Scientist: The target is an ArsR family transcriptional regulator from Desulfoluna: MNFNALTEHDVAVKRLAELGNGTRLAIIRYLVNEGPEGVPVGQVQKALGVPPSTLSHHIARLMSAGLLRQERNSRTLYCHAEVSAIDALASYIRSACLCAETA

The starting binder is a nanobody, numbered sequentially rather than by an antibody scheme: EVQLVESGGGLVQAGGSLRLSCVASGIIDSLGYMAWYRQPPGNERDWVATISSDGPYYADSVKGRFTVSRDNAKNTLYLQMNSLEPEDTATYYCWDLWRNIWGQGTLVTVSS

Co-folded model of the target and the binder:
Amino acid sequence: MNFNALTEHDVAVKRLAELGNGTRLAIIRYLVNEGPEGVPVGQVQKALGVPPSTLSHHIARLMSAGLLRQERNSRTLYCHAEVSAIDALASYIRSACLCAETA
Amino acid sequence: EVQLVESGGGLVQAGGSLRLSCVASGIIDSLGYMAWYRQPPGNERDWVATISSDGPYYADSVKGRFTVSRDNAKNTLYLQMNSLEPEDTATYYCWDLWRNIWGQGTLVTVSS
């Protein structure tokens, strides 16, 4: 799906749907807490305490929403939370809720 | 400040059962994303079981024998361990991912 063709609303709905899962939200929080350099996918799996196939499924869903990206460095696959996407979602939610206050 | 305190460890014979508790003290809203890990003597800490809003997860080595659960009213995480084997001997730790805190651990020894 081409994110450039989606409305801001459509993107927010997708991101909220994917973050509405306890394990996926925990993955994002863990990655943010570990910092901007990224985390090896094996380390994410060990820290979250989930089966490898479960982690792969959740990562794929987060990537499809633009909330997580992976970067290969040598033989290691690093996971990064997309902080700009998280900020954009928070801003969108705030704007949508606070518009009623200014009316 | 939130602290995690494990209890319920001890000496048990193979085939026996034991229930571990992890009590979260302090001011908390909810238990969040929590897990049990264990550290066998002389080895690294290994994942055992996780409790999340989308269900429990188990390591293959304990699946079918161990059950993780929680009581939010008591801020307590439990690990029911059945059909214990000598290979289950370890210090068991409770971990809270939201707060990035560990308990002090409780020793479980399974004798043959």
């Amino acid at each position: 799906m081409n994110f450039n063709a989606l409305t801001e609303h459509d993107v927010a709905v997708k991101r909220l749907a994917e973050l509405g899962n306890g394990t996926r939200l925990a993955i994002i929080r863990y990655l943010v807490n570990e910092g901007p350099e990224g985390v090896p996918v094996g380390q994410v799996q060990k820290a979250l305490g989930v089966p490898p196939s479960t982690l792969s499924h959740h990562i794929a869903r987060l990537m499809s929403a633009g909330l997580l990206r992976q970067e290969r460095n040598s033989r290691t696959l690093y996971c990064h939370a997309e902080v700009s996407a998280i900020d954009a979602l928070a801003s969108y939610i705030r704007s949508a809720c606070l518009c009623a206050e200014t009316a | 400040e939130v602290q995690l305190v494990e209890s319920g460890g001890g000496l048990v014979q193979a085939g026996g059962s034991l229930r571990l508790s992890c009590v979260a003290s302090g001011i908390i809203d909810s238990l969040g994303y929590m897990a049990w890990y264990r550290q066998p003597p002389g080895n690294e800490r290994d994942w055992v079981a996780t409790i999340s809003s989308d269900g429990p997860y188990y390591a293959d080595s304990v699946k079918g024998r161990f059950t993780v659960s929680r009581d939010n009213a008591k801020n307590t995480l439990y690990l029911q361990m059945n059909s214990l084997e000598p290979e289950d001997t370890a210090t068991y730790y409770c971990w809270d991912l939201w707060r990035n805190i560990w308990g002090q651990g409780t020793l479980v020894t399974v004798s043959s």

Where does it sit?

Colleague: It covers the target's Asn21 to Glu34 and Lys46 to His58, mostly helix, with a loop at Gly49, Val50 and Pro51. All structures and binding effects here are computed and would need testing by experiment. Each mutant is compared with the reference, the best design so far.

Scientist: What does Asp54Arg/Tyr57Phe/Leu97Val do to the nanobody?

Colleague: It is predicted to impair binding severely. In the reference, Asp54 and Tyr57 of CDR2 hydrogen-bond to the target's Thr23, while Leu97 of CDR3 rests against its Ala26 and Leu48. The mutant has no reliable placement, but reversing a charge, removing a hydroxyl and shortening leucine could each contribute.

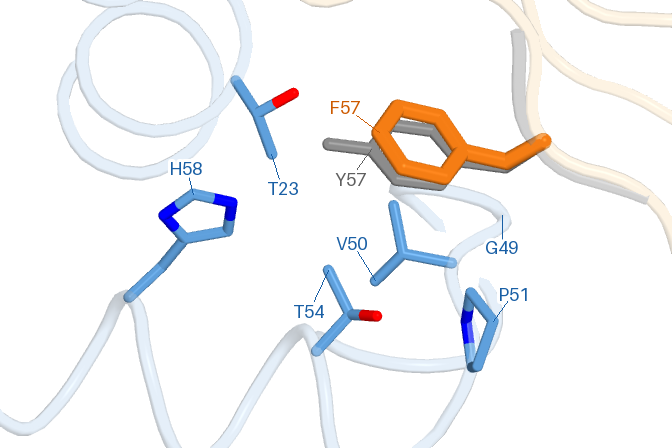
Tyr57Phe is overlaid on the reference pose near the target's Thr23 and Pro51, with the old side chain gray, the new orange and target residues blue. In every panel, a dashed line is a polar contact in that particular model; the description keeps to bonds found in a majority of the models.

Scientist: And Tyr33Asp/Asp54Glu/Leu97Met?

Colleague: This is expected to be a much weaker binder, with an uncertain pose. Tyr33, in CDR1, lies against the target's Gly22, Thr23, Ala26 and Leu48 and hydrogen-bonds to the Leu48 backbone. Aspartate would bring charge into that largely nonpolar patch.

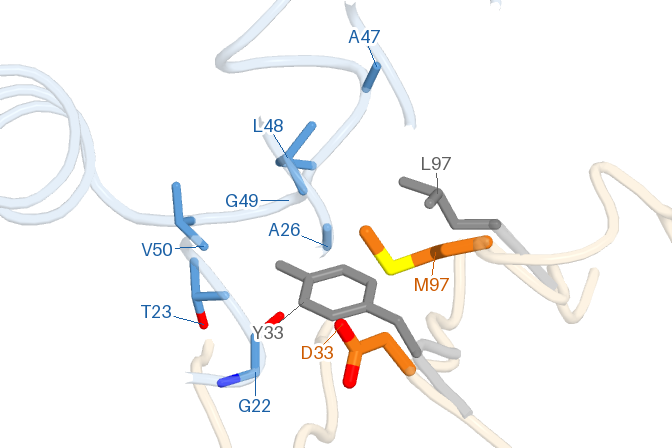
Tyr33Asp and Leu97Met are overlaid on the reference pose near the target's Ala26 and Leu48.

Scientist: What about Tyr33Phe/Leu97Val/Trp98Phe?

Colleague: That is predicted to be very harmful, and no dependable complex emerges. Phenylalanine cannot make Tyr33's hydroxyl bond, and the smaller CDR3 residues might cover less, including where Trp98 meets the target's Leu25 and Arg29. Their separate effects are unknown.

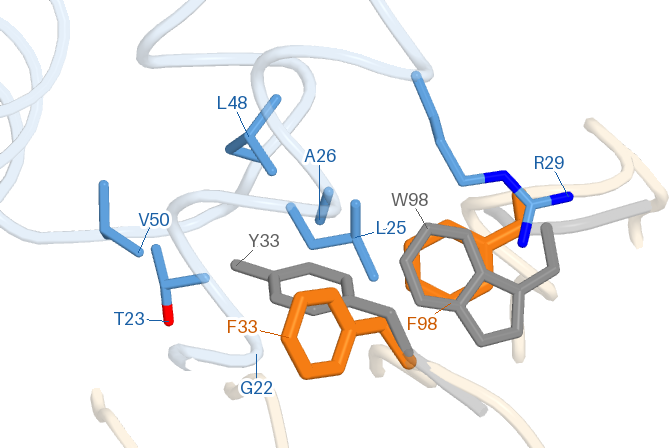
Tyr33Phe and Trp98Phe are overlaid on the reference pose near the target's Leu25, Arg29 and Leu48.

Scientist: How does Tyr33Arg/Ser52Asn/Tyr57Val fare?

Colleague: It is predicted to impair binding greatly. The new contacts are unclear, but it replaces Ser52, which hydrogen-bonds to the target's Thr23, and strips away both tyrosine rings, including Tyr57's cover over the target's Val50, Pro51 and Thr54.

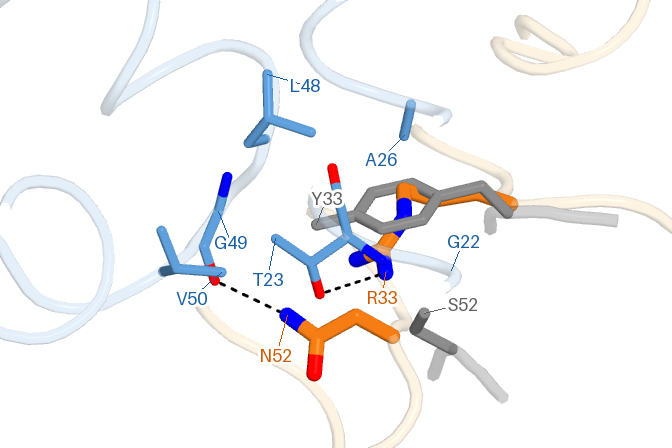
Tyr33Arg and Ser52Asn are shown near the target's Thr23 and Leu48.

Scientist: And Ser52Met/Trp98Phe/Asn100Arg?

Colleague: That is predicted to improve binding, and it becomes the reference. Asn100, in CDR3, has no lasting contact, whereas the longer, positive arginine forms a salt bridge with the target's Glu34. Phe98 lies against Ala26, Arg29 and Tyr30, giving up tryptophan's Leu25 contact and backbone bond to Arg29. Met52 trades serine's Thr23 bonds for contact with Gly22. The salt bridge is a plausible contributor, though it isn't tested alone.

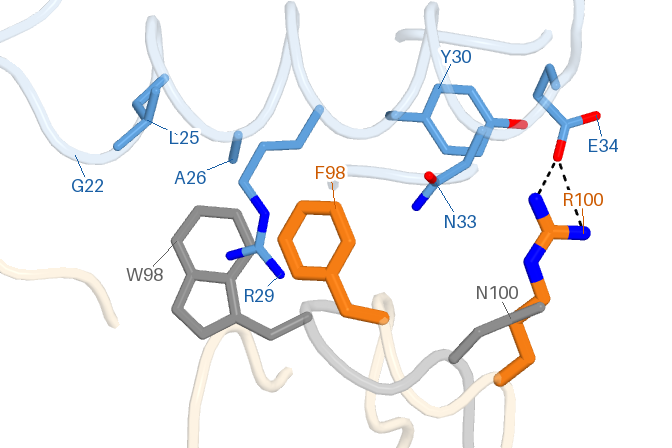
Trp98Phe and Asn100Arg are shown with the target's Arg29, Tyr30 and Glu34.

Scientist: What follows from Met52Gln/Ser53Phe/Tyr57Met?

Colleague: The combination is predicted to be helpful and is carried forward. Gln52 still touches the target's Gly22, and its amide adds a hydrogen bond to Thr23. Phe53 finds no stable partner. Met57 keeps only Val50, losing tyrosine's bonds to Thr23 and His58 and its contact with Pro51 and Thr54. Glutamine may compensate, but the contacts don't fully explain the gain.

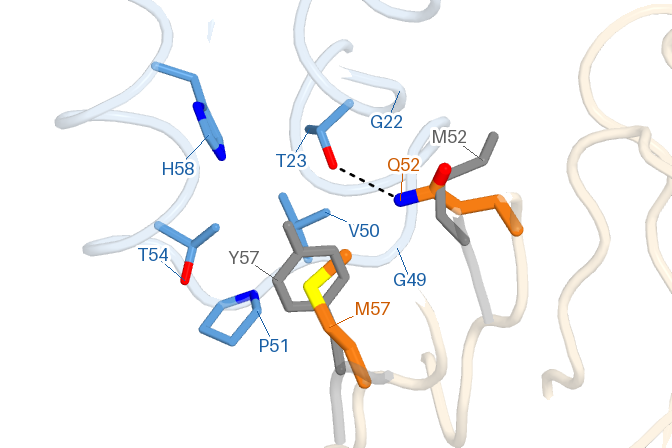
Tyr57Met and Met52Gln are shown with the target's Gly22, Thr23 and Val50.

Scientist: And Gln52Met/Pro56Glu/Met57Tyr?

Colleague: It is predicted to leave binding about the same, so the reference stays. Tyr57 recovers its bonds to the target's Thr23 and His58, but Met52 cannot make glutamine's side-chain bond, and Asp54 loses its bond to the Thr23 backbone. Gains and losses may cancel. Neither residue at position 56 engages the target steadily.

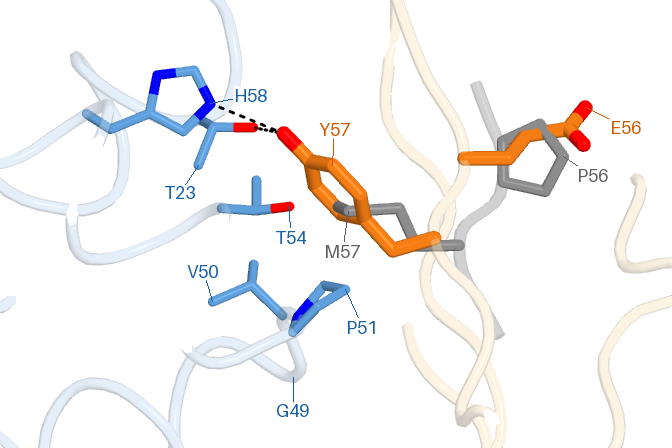
Met57Tyr and Pro56Glu are shown with the target's Thr23, Pro51 and His58.

Scientist: What about Thr50Asn/Trp95Phe/Leu97Asn?

Colleague: A much weaker binder is expected, without a trustworthy pose. The nanobody's Thr50 hydrogen-bonds to the target backbone at Leu48 and Gly49, and Trp95 does so at Ala47. Phenylalanine lacks tryptophan's ring NH, and Asn97 would put a polar group where leucine meets Tyr30, Ala47 and Leu48.

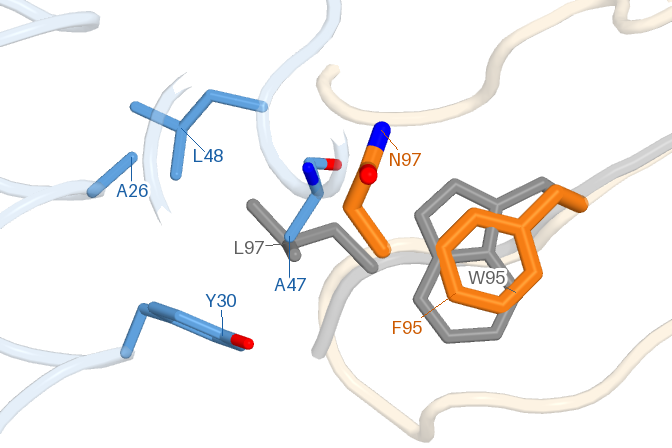
Leu97Asn and Trp95Phe are overlaid on the reference pose near the target's Tyr30, Ala47 and Leu48.

Scientist: And Trp95Ile/Phe98Trp/Arg100Asn?

Colleague: That is predicted to be very harmful, leaving the placement in doubt. Isoleucine cannot supply Trp95's bond, and asparagine cannot form the salt bridge to the target's Glu34. Positions 98 and 100 merely regain their starting residues, which makes Ile95 a suspect.

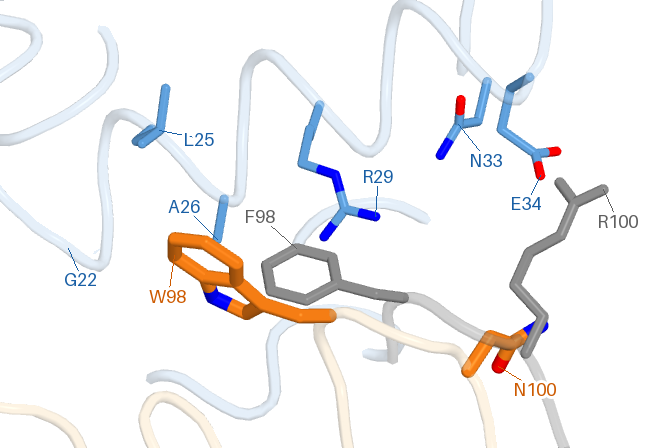
Phe98Trp and Arg100Asn are shown with the target's Arg29 and Glu34.

Scientist: How about Tyr33Leu/Met57Thr/Phe98Asp?

Colleague: It is predicted to impair binding heavily, and the complex is poorly defined. Aspartate might seem a partner for the target's Arg29, but it removes the ring lying against that residue and Ala26. Leu33 also lacks tyrosine's hydroxyl, and Thr57 has less reach toward Val50.

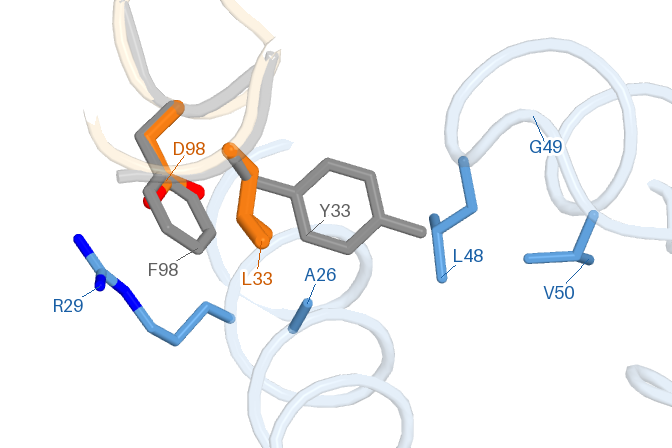
Phe98Asp and Tyr33Leu are overlaid on the reference pose near the target's Ala26, Arg29 and Leu48.

Scientist: And Gln52Tyr/Asp54Leu/Leu97Ile?

Colleague: This mutant is expected to be a far weaker binder, with no settled pose. In the reference, Gln52 and Asp54 hydrogen-bond around the target's Gly22 and Thr23, where a bulky ring and a nonpolar leucine may fit poorly. Isoleucine keeps Leu97's size but branches closer to the backbone.

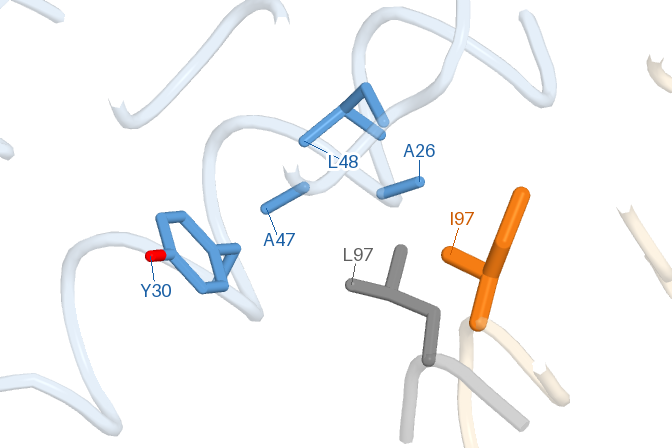
Leu97Ile is shown with the target's Tyr30, Ala47 and Leu48.

Scientist: What does Phe53Ser/Pro56Glu/Met57Tyr give?

Colleague: It is predicted to improve binding and becomes the reference. Tyr57 again hydrogen-bonds to the target's Thr23 and His58 and covers Val50, Pro51 and Thr54. Gln52 shifts its bond to the Thr23 backbone, which Asp54 releases. Ser53 only grazes Gly22, and Glu56 has no steady partner. The earlier mutant with Glu56 and Tyr57 carries Met52 and Phe53, so Gln52, Ser53 or both appear to make the difference.

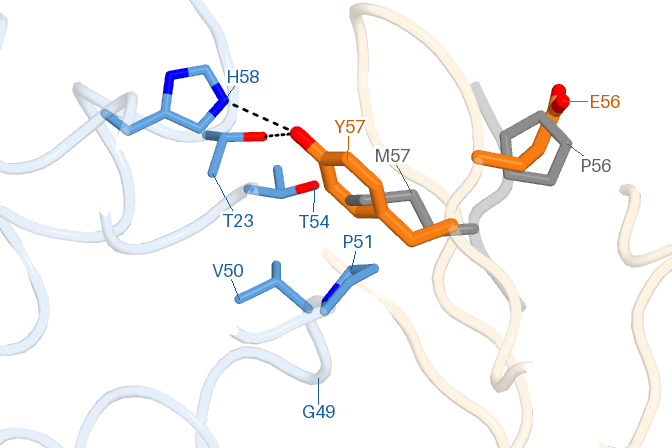
Met57Tyr and Pro56Glu are shown with the target's Thr23, Val50 and His58.

Scientist: And Tyr33His/Tyr57Phe/Leu97Phe?

Colleague: The set is predicted to be very harmful. His33 keeps the bond to the target's Leu48 backbone but loses contact with Ala26. Phe57 still covers Val50, Pro51 and Thr54, yet without a hydroxyl it drops the Thr23 and His58 bonds. Phe97 adds contact with Ala26, apparently without making up for this.

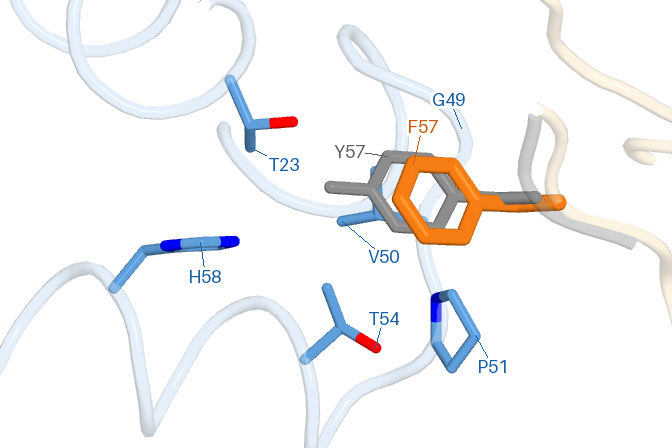
Tyr57Phe is shown with the target's Thr23, Pro51 and His58.

Scientist: What about Tyr33Ile/Ser53His/Leu97Trp?

Colleague: That is predicted to impair binding sharply, and its position on the target is unresolved. Isoleucine removes Tyr33's ring and hydroxyl, while tryptophan may crowd Leu97's place beside the target's Tyr30 and Leu48. His53 replaces a serine that hardly reaches the target.

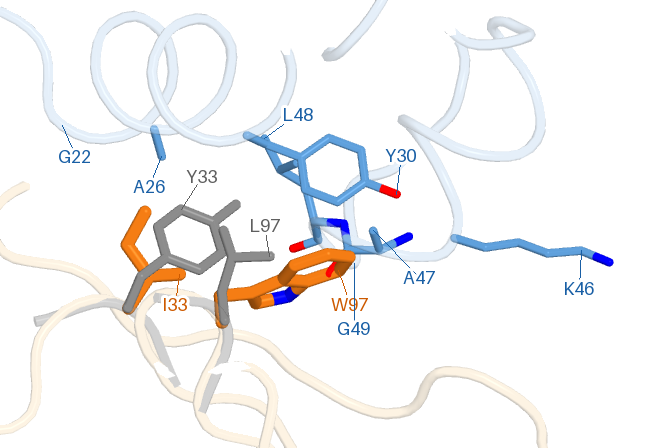
Tyr33Ile and Leu97Trp are overlaid on the reference pose near the target's Ala26, Tyr30 and Leu48.

Scientist: And Thr50Gly/Asp54Asn/Arg100His?

Colleague: A much weaker binder is expected, with no credible docking. Glycine removes the hydroxyl beside the target's Leu48 and Gly49 backbone. Asn54 neutralizes a residue bonded to Asn21 and Gly22, and histidine, short and mostly uncharged, is a poor substitute for arginine opposite Glu34.

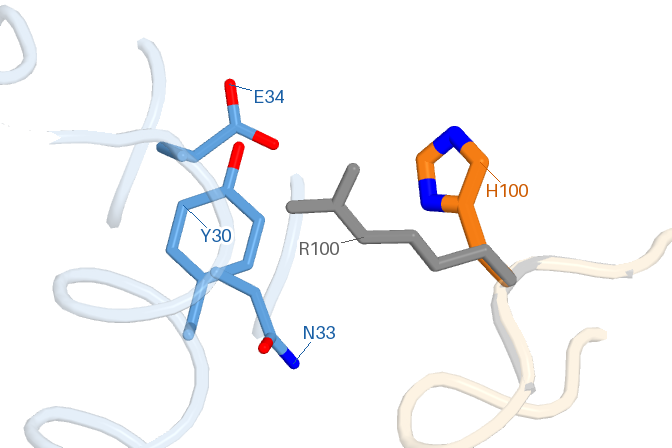
Arg100His is overlaid on the reference pose near the target's Tyr30 and Glu34.

Scientist: How does Tyr33Trp/Phe98Leu/Arg100Trp compare?

Colleague: It is predicted to be highly harmful, and its contacts cannot be read with confidence. Trp33 may be too bulky between the target's Ala26 and Leu48, Leu98 offers no flat ring to Arg29, and Trp100 has no charge for Glu34.

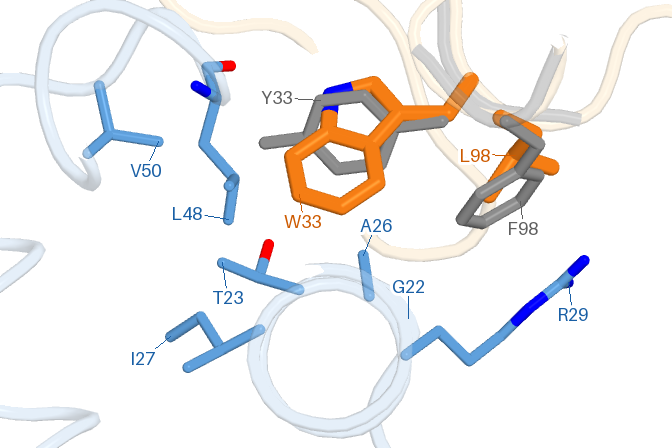
Tyr33Trp and Phe98Leu are overlaid on the reference pose near the target's Ala26, Arg29 and Leu48.

Scientist: And Tyr58Ile/Phe98Trp/Arg100His?

Colleague: This is predicted to impair binding greatly. His100 loses the salt bridge to the target's Glu34, while Trp98 retains Ala26 and Arg29. The nanobody's Tyr58 only brushes Pro51, and isoleucine makes no lasting contact. Gln52 also loses its Thr23 bond, and Leu97 its Tyr30 contact, so the damage may extend beyond the missing charge.

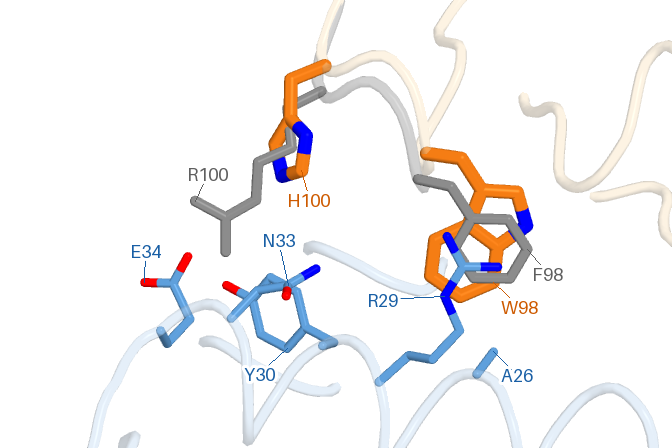
Phe98Trp and Arg100His are shown with the target's Arg29 and Glu34.

Scientist: Which design is best overall?

Colleague: The one carrying Ser52Gln/Pro56Glu/Trp98Phe/Asn100Arg relative to the start. It is expected to be a much stronger binder, with a confidently modelled interface: EVQLVESGGGLVQAGGSLRLSCVASGIIDSLGYMAWYRQPPGNERDWVATIQSDGEYYADSVKGRFTVSRDNAKNTLYLQMNSLEPEDTATYYCWDLFRRIWGQGTLVTVSS

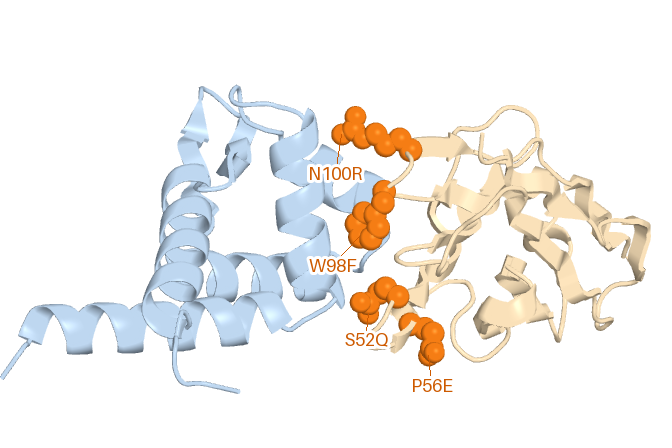
The final complex shows the target in pale blue, the binder in pale orange and side chains differing from the start as orange spheres.

Scientist: So what does this target want from a binder?

Colleague: The predictions favor hydrogen bonds to its exposed backbone from Lys46 to Gly49, supplied by the nanobody's Tyr33, Thr50 and Trp95 and framework residues Tyr37 and Trp47. Beside these, they favor the compact, nonpolar Leu97 against the target's Tyr30, Ala47 and Leu48, and Phe98's ring against Ala26 and Arg29.

At the edges, they favor polar Gln52 and Asp54 along the target's Asn21 to Thr23, and a long, positive Arg100 opposite Glu34. Tyr57 offers both a ring for Val50 and Pro51 and a hydroxyl for Thr23 and His58, though methionine is tolerated there. Positions 53 and 56 make little contact.

They argue against replacing Tyr33, Thr50, Asp54, Trp95 or Leu97, or removing Arg100's charge. Every such mutant is predicted to bind much more weakly, although each carries several mutations, so no single one can take the blame.